Side-chain substitutions in a minibinder against a clostridial oxidoreductase subunit domain

A surface that mixes hydrophobic, polar and charged side chains poses a chemical problem, because a binder that covers it must make up for the water it displaces from polar groups. The site examined here was such a surface, spanning strands, helices and loops of the NADH:ubiquinone oxidoreductase 30kDa subunit domain-containing protein from Clostridia. However plausible, the structures and binding effects described were all computed rather than measured.

Target sequence: MMENIVEMPKEQLIGTVQKMMSEGYRFVTATCVDNGNETLDVIYHFDKEYELINYRLTVGKDEEIPSISKIYFGAFLVENEMKELFGLKITDIVIDYGGHLLLSDDELDAPMAKRQIVIEKKGEKQNA

Starting binder sequence: GLELFIRLYKIVKSSEGARLQELARRMANAKSEEEYRRLTREYLRELDRVAKKNGINMQRNQLEFMEKIMVMRYKLGVPKVPPSMLYSLVN

Predicted starting complex, target first:
Amino acid sequence: MMENIVEMPKEQLIGTVQKMMSEGYRFVTATCVDNGNETLDVIYHFDKEYELINYRLTVGKDEEIPSISKIYFGAFLVENEMKELFGLKITDIVIDYGGHLLLSDDELDAPMAKRQIVIEKKGEKQNA
Amino acid sequence: GLELFIRLYKIVKSSEGARLQELARRMANAKSEEEYRRLTREYLRELDRVAKKNGINMQRNQLEFMEKIMVMRYKLGVPKVPPSMLYSLVN
């Protein structure tokens, strides 16, 4: 049921997530819960061979937490969602929609376009 | 990858995803864990059907695992279908 949730202080978040990556875990998603007392829980869900391990972080609503998206790229999606829906203060998300992920389908396309342009920066010396 | 996620997300938001959108609304309003689990299974079956029709293949074990994750999220009080689920299913 919920017994595989390990409490994790904020200061251990990046180190814990780095350890998960190094040990071959997948990042599945994260869950944000408004506790109703000016705190939020963020539960990070990982698995290895479909065996779950979950880490819970509890922070004040105004407290900043670092993004894990430099470690697990796909985390940028749920991190943007949590910012938009809960006002969670997450810094340094690799693709940051500024709280507008769910407001526009075109915003999902814009980061892909920007990444393509950077990757394709080629020597079209000039022929405009 | 990210490209497959974007394609799948757009399909889910299109008219072809109308049943998925309806199921997601019912999941958000489910009154019991049993009802949520049933709706989640229907959602994942329909998602697999629509994805395959559009050339996107997902692994059966991954779909079954995602049902467990969605039910766990429901127990935590979060019944909404997260976009990150789609990313995880195609990666």

Each round altered the helical binder, starting from the best design so far, and was judged against that design.

The first round changed tyrosine 9 to arginine in helix 1, where the tyrosine had only grazed target Asp105. With this substitution, predicted binding held steady, and the starting design was kept. Arg9 made only marginal contact with target Leu102 and Leu108, suggesting that neither side chain contributed much.

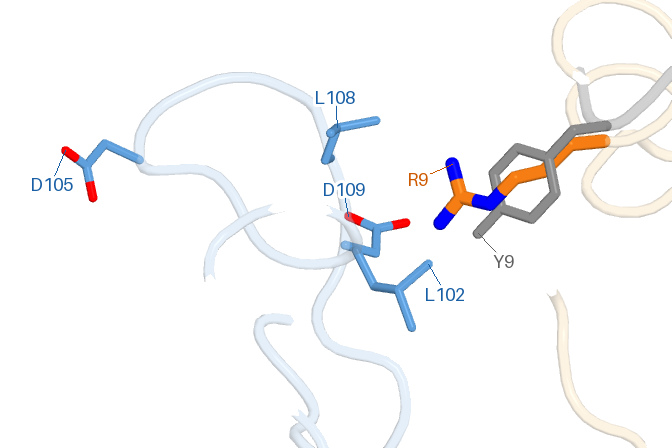
Tyrosine 9 (gray) to arginine (orange), with target Leu102, Asp105, Leu108 and Asp109 in blue. These views use one predicted model apiece and draw its polar contacts as dashes; the text goes by what most predictions agree on, which may be fewer bonds.

Round 2 changed arginine 73 to proline in helix 4. The arginine had lain against target Thr31, hydrogen bonding to it and to the backbone of Ala30. The variant was expected to bind far more weakly than the best design so far. It could not be placed reliably on the target, so its contacts were unknown. Proline cannot donate these hydrogen bonds and probably also distorted the helix.

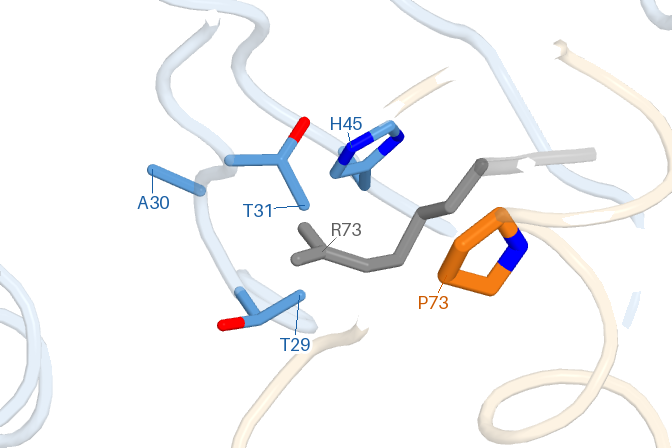
Arginine 73 to proline, with target Thr29, Ala30, Thr31 and His45.

Round 3 changed methionine 72 to glutamate, replacing a helix 4 residue that rested on target His45 and Leu52. We read the prediction as a loss for binding. Glu72 lay against target Met2 instead, and binder Lys13 gained a salt bridge to target Asp105. A carboxylate is costly to strip of water and probably suited the methionine's partly hydrophobic site poorly.

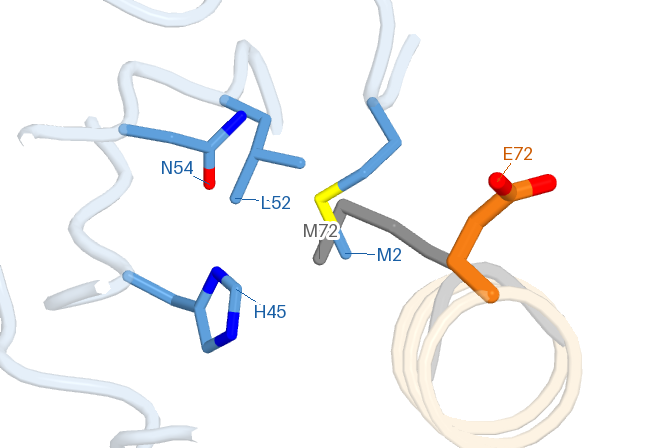
Methionine 72 to glutamate, with target Met2, His45, Leu52 and Asn54.

Round 4 combined glutamine 62 to tyrosine with methionine 72 to histidine, both in helix 4. The glutamine had hydrogen bonded to target Arg26, and the methionine had covered target His45 and Leu52. Taken together, the substitutions appeared to disfavor modelled binding. Tyr62 kept a bond to Arg26 and also leaned on it, whereas His72 only brushed target Ile5 and Ile43. Lost methionine packing was a plausible cause, although the effects were not separated.

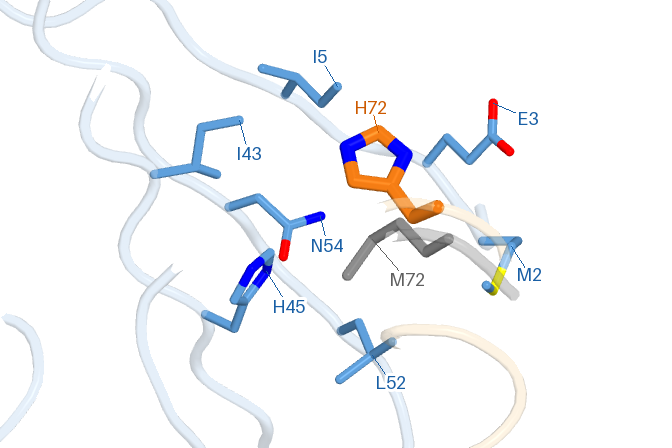
Methionine 72 to histidine, with target Ile5, Ile43, His45 and Leu52.

Round 5 changed proline 82 to glutamine in the loop before helix 5, where the proline had scarcely reached target Glu81. Predicted affinity improved, and the substitution was carried forward. Gln82 lay against Glu81 and hydrogen bonded to it. Binder Ser84 also bonded to Glu81 and met target Leu77, while giving up its bond to target Thr29, and binder Ser88 lost its bond to the target Val28 backbone. Supplying donors to the carboxylate may have outweighed these losses.

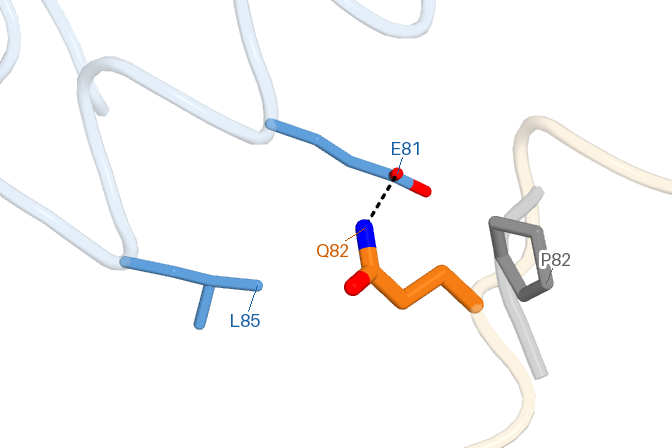
Proline 82 to glutamine, with target Glu81 and Leu85.

Round 6 changed glutamine 21 to arginine at a helix 2 position with no persistent target contact. The resulting binder was predicted to hold the target about as well as the best design so far and was not retained. Arg21 reached target Glu107 and the binder shifted, but the opposite charges brought no evident benefit.

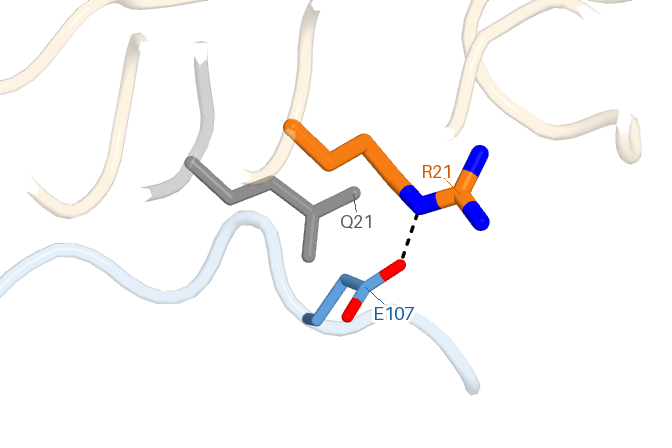
Glutamine 21 to arginine, with target Glu107.

Round 7 changed tyrosine 87 to threonine in helix 5, where the tyrosine had covered target Gly74 and Leu77. With threonine, computed binding weakened. Thr87 retained only the Leu77 contact, and the binder moved. Glycine leaves an open patch on a helix, which an aromatic ring could presumably fill better than a short side chain.

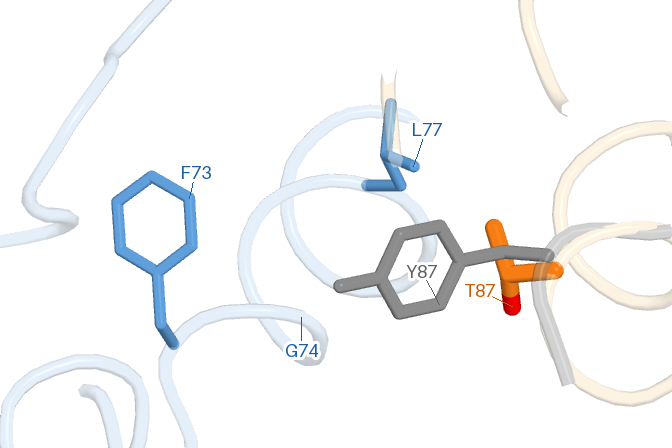
Tyrosine 87 to threonine, with target Phe73, Gly74 and Leu77.

Round 8 paired isoleucine 6 to methionine in helix 1 with isoleucine 69 to alanine in helix 4. Ile6 had made no lasting contact, while Ile69 had sat against target Val28 and Leu52. The variant was expected to show much weaker binding. Met6 reached target Leu108, but Ala69 hardly met the isoleucine's partners, and in the shifted complex binder Phe65 lost them too. Loss of hydrophobic packing on the strands was the likelier explanation, though neither substitution was tested alone.

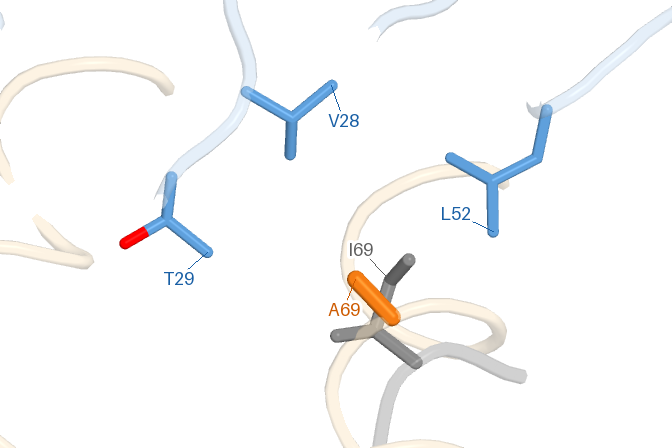
Isoleucine 69 to alanine, with target Val28, Thr29 and Leu52.

Round 9 changed glutamine 82 to lysine and proline 83 to asparagine. Gln82 had hydrogen bonded to target Glu81, and Pro83, at the start of helix 5, had lightly touched target Glu81 and Leu103. In our reading, the prediction was a large loss for binding. The binder shifted, Lys82 rested on target Leu85 without pairing with Glu81, and Asn83 only skimmed that glutamate. The lost bond or the loss of proline's rigidity could have contributed.

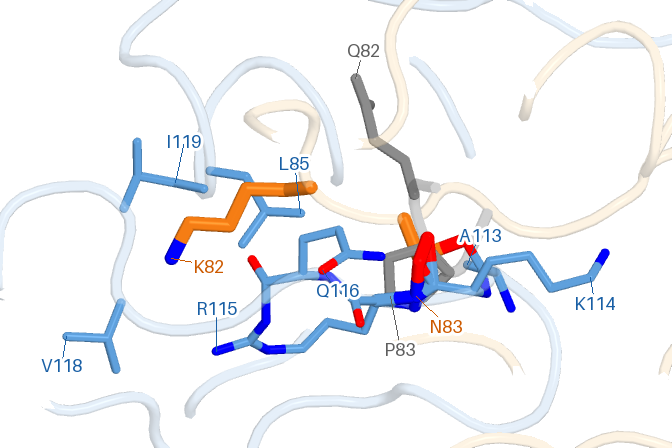
Glutamine 82 to lysine and proline 83 to asparagine, with target Leu85, Lys114, Arg115 and Gln116.

Round 10 changed isoleucine 69 to tyrosine and methionine 72 to leucine. The isoleucine had contacted target Val28 and Leu52, and the methionine target Met1, His45, Leu52 and Asn54. As a pair, these appeared strongly unfavorable to modelled binding. Tyr69 met target Thr29 and His45, Leu72 kept only His45, and binder Gln82 lost its bond to target Glu81. Neither new residue covered Leu52, possibly because the ring fitted poorly, but their individual effects were unresolved.

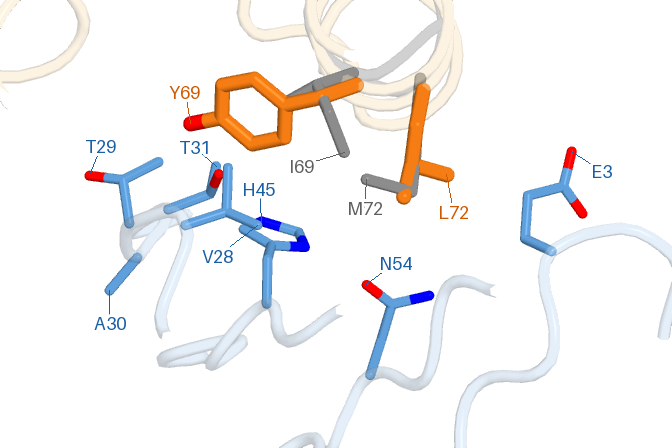
Isoleucine 69 to tyrosine and methionine 72 to leucine, with target Val28, Thr29, His45 and Asn54.

Round 11 combined glycine 1 to isoleucine with leucine 76 to tryptophan. The terminal glycine had grazed target Ala128, and the leucine, in helix 4, had rested on target Met2. Predicted affinity was severely compromised. Ile1 found no stable partner, whereas Trp76 lay against target Ile5, Ile43 and His45, and hydrogen bonds were gained elsewhere. These contacts did not explain the loss, which could not be assigned to either substitution.

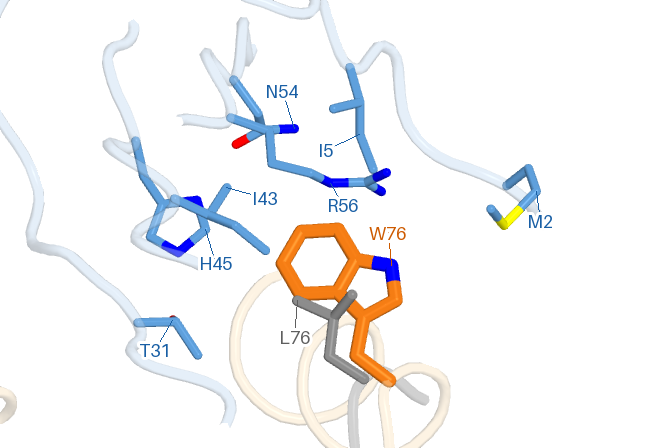
Leucine 76 to tryptophan, with target Met2, Ile5, Ile43 and His45.

Round 12 changed arginine 73 to serine, replacing the side chain bonded to target Thr31 and the Ala30 backbone. This binder was predicted to hold the target less well than the best design so far. Ser73 scarcely reached Thr31, and binder Gln82 lost its bond to target Glu81, although binder Lys10 gained a salt bridge to target Asp109. Serine was probably too short to reproduce the arginine's hydrogen bonds.

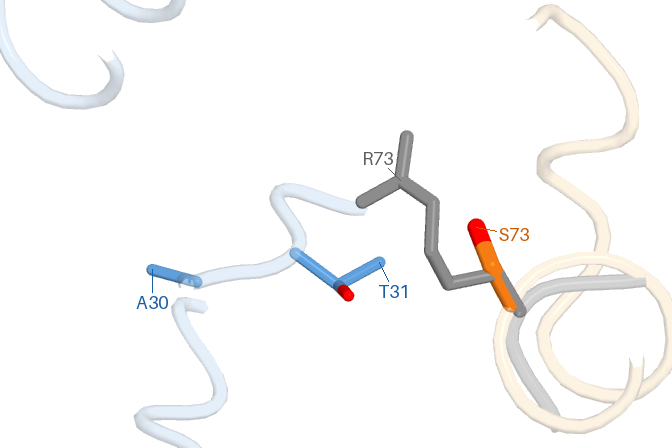
Arginine 73 to serine, with target Ala30 and Thr31.

Round 13 changed leucine 4 to phenylalanine in helix 1 and phenylalanine 65 to asparagine in helix 4. Leu4 had lacked a consistent contact, while Phe65 had lain against target Val28, Asp47, Tyr50 and Leu52. With both substitutions, predicted binding improved greatly, and both were carried forward. Phe4 also lacked a consistent contact. Asn65 stayed against Asp47 and Tyr50 and hydrogen bonded to Asp47 and the target Glu49 backbone. Binder Asn61 also bonded to that backbone, while binder Gln82 lost its bond to target Glu81. An amide plausibly suited this acidic patch better than a nonpolar ring, although a contribution from Phe4 was not excluded.

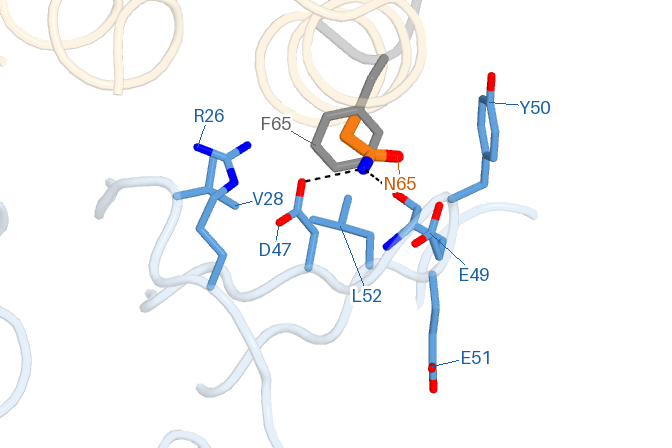
Phenylalanine 65 to asparagine, with target Val28, Asp47, Glu49, Tyr50 and Leu52.

Round 14 paired glutamine 82 to glycine with serine 88 to alanine. The glutamine had rested on target Glu81 and Leu85. The serine, in helix 5, had touched target Val28, bonded to its backbone, and used its own backbone to bond to target Arg26. The variant was expected to bind on par with the best design so far and was set aside. The binder shifted and Gly82 only brushed Glu81, but Ala88 preserved the Arg26 bond and Val28 packing. The glutamine may have mattered less once its hydrogen bond had gone.

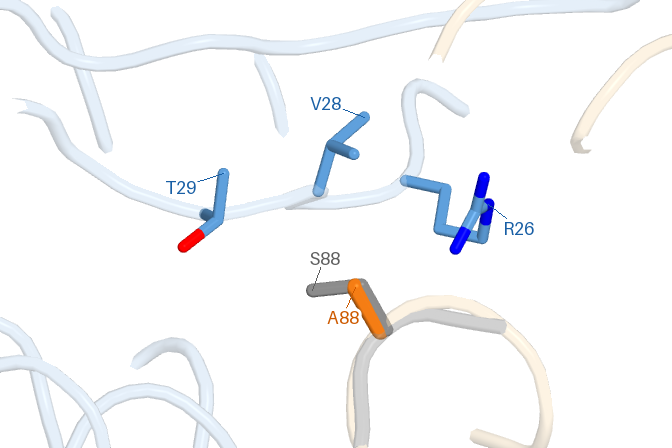
Serine 88 to alanine, with target Arg26, Val28 and Thr29.

Round 15 changed glutamate 3 to valine in helix 1 and methionine 72 to threonine. The former had no regular partner, and the latter had contacted target Glu3, Ile5, His45 and Asn54. We read the prediction as essentially no change in binding, and neither was kept. Val3 grazed target Glu120, Thr72 grazed target Glu3 and Ile5, and binder Arg73 gained a hydrogen bond to target Thr29. Methionine packing thus seemed dispensable in this setting, perhaps offset by the new bond.

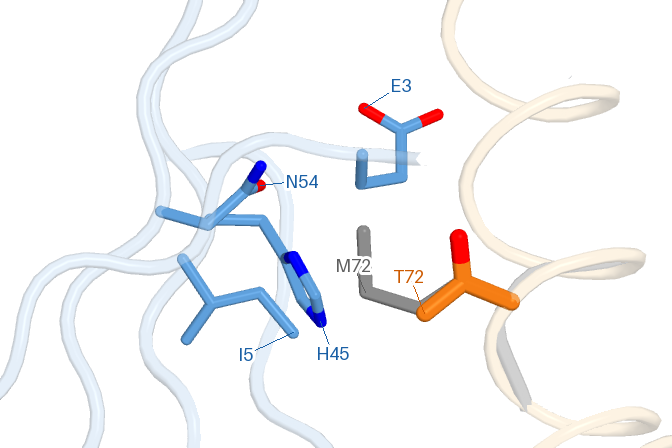
Methionine 72 to threonine, with target Glu3, Ile5, His45 and Asn54.

Round 16 changed serine 88 to aspartate at the position bonded to target Arg26 and the Val28 backbone. On its own, this appeared neutral for modelled binding and was not adopted. Asp88 lay against target Val28 and Thr29 and hydrogen bonded to the latter, suggesting a roughly even exchange of polar contacts.

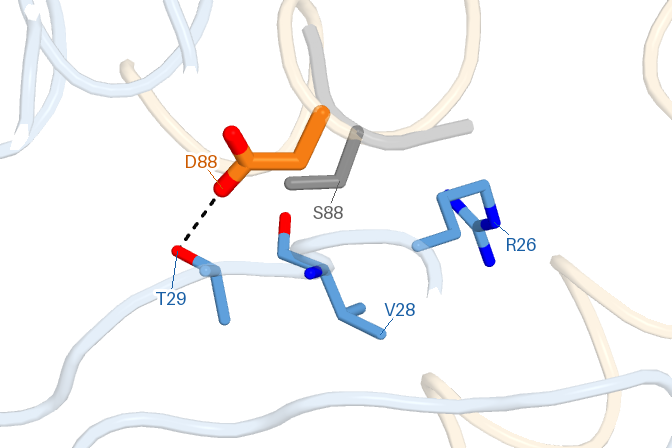
Serine 88 to aspartate, with target Arg26, Val28 and Thr29.

Round 17 changed arginine 73 to leucine, where the arginine had still bonded to target Thr31 and the Ala30 backbone. Computed affinity was greatly compromised. The binder shifted, placing Leu73 against target Leu52, and binder Tyr9, Lys68 and Leu76 lost contact with target Leu108, Glu3 and Val33, respectively. Because leucine is well suited to helices, the loss pointed to the arginine's reach and hydrogen bonding.

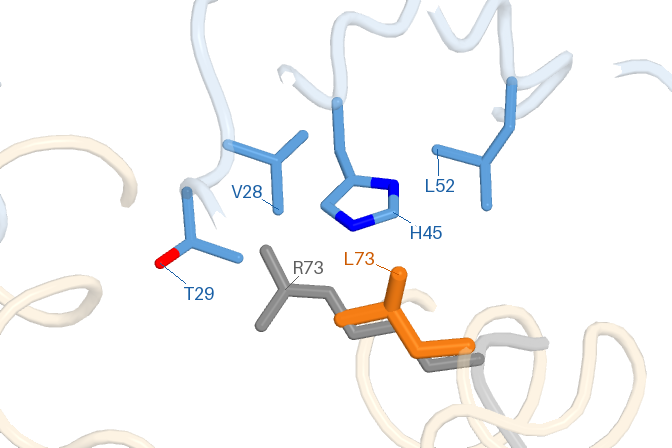
Arginine 73 to leucine, with the earlier binder superimposed on the new pose, beside target Val28, Thr29, His45 and Leu52.

The best design overall came from round 13 and carried proline 82 to glutamine, leucine 4 to phenylalanine and phenylalanine 65 to asparagine. It was predicted to bind far better than the starting design, and its interface was modelled with confidence.

Final binder sequence: GLEFFIRLYKIVKSSEGARLQELARRMANAKSEEEYRRLTREYLRELDRVAKKNGINMQRNQLENMEKIMVMRYKLGVPKVQPSMLYSLVN

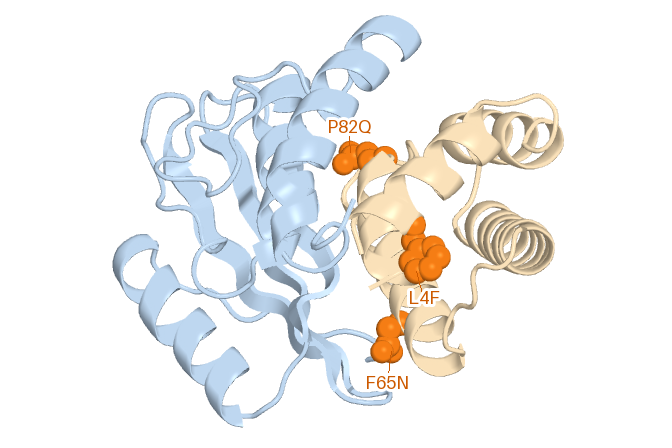
The final complex, with the target in pale blue, the binder in pale orange and side chains that differ from the start as orange spheres.

Overall, the predictions favored an interface built on binder helix 4 against the target strands, supported by helix 5 and by hydrophobic contacts from helix 1. Position 73 called for a long hydrogen-bond donor, arginine, directed at target Ala30 and Thr31, and position 87 for an aromatic ring over target Gly74 and Leu77. Paired substitutions suggested a medium-sized aliphatic residue at 69, over target Val28 and Leu52, and a small amide at 65, beside target Asp47 and Glu49. Glutamine was preferred to proline at 82, near target Glu81, although glycine was later tolerated alongside alanine at 88, a position that also accepted aspartate.

The predictions disfavored proline, serine or leucine at binder position 73, threonine at 87 and glutamate at 72. Alanine or tyrosine at 69, histidine or leucine at 72, tryptophan at 76, and lysine at 82 with asparagine at 83 also warranted caution, though each was seen only in a double substitution. Added contacts alone did not ensure better predicted binding, which seemed to depend on keeping the hydrophobic patches covered while placing donors within reach of the surrounding oxygen atoms.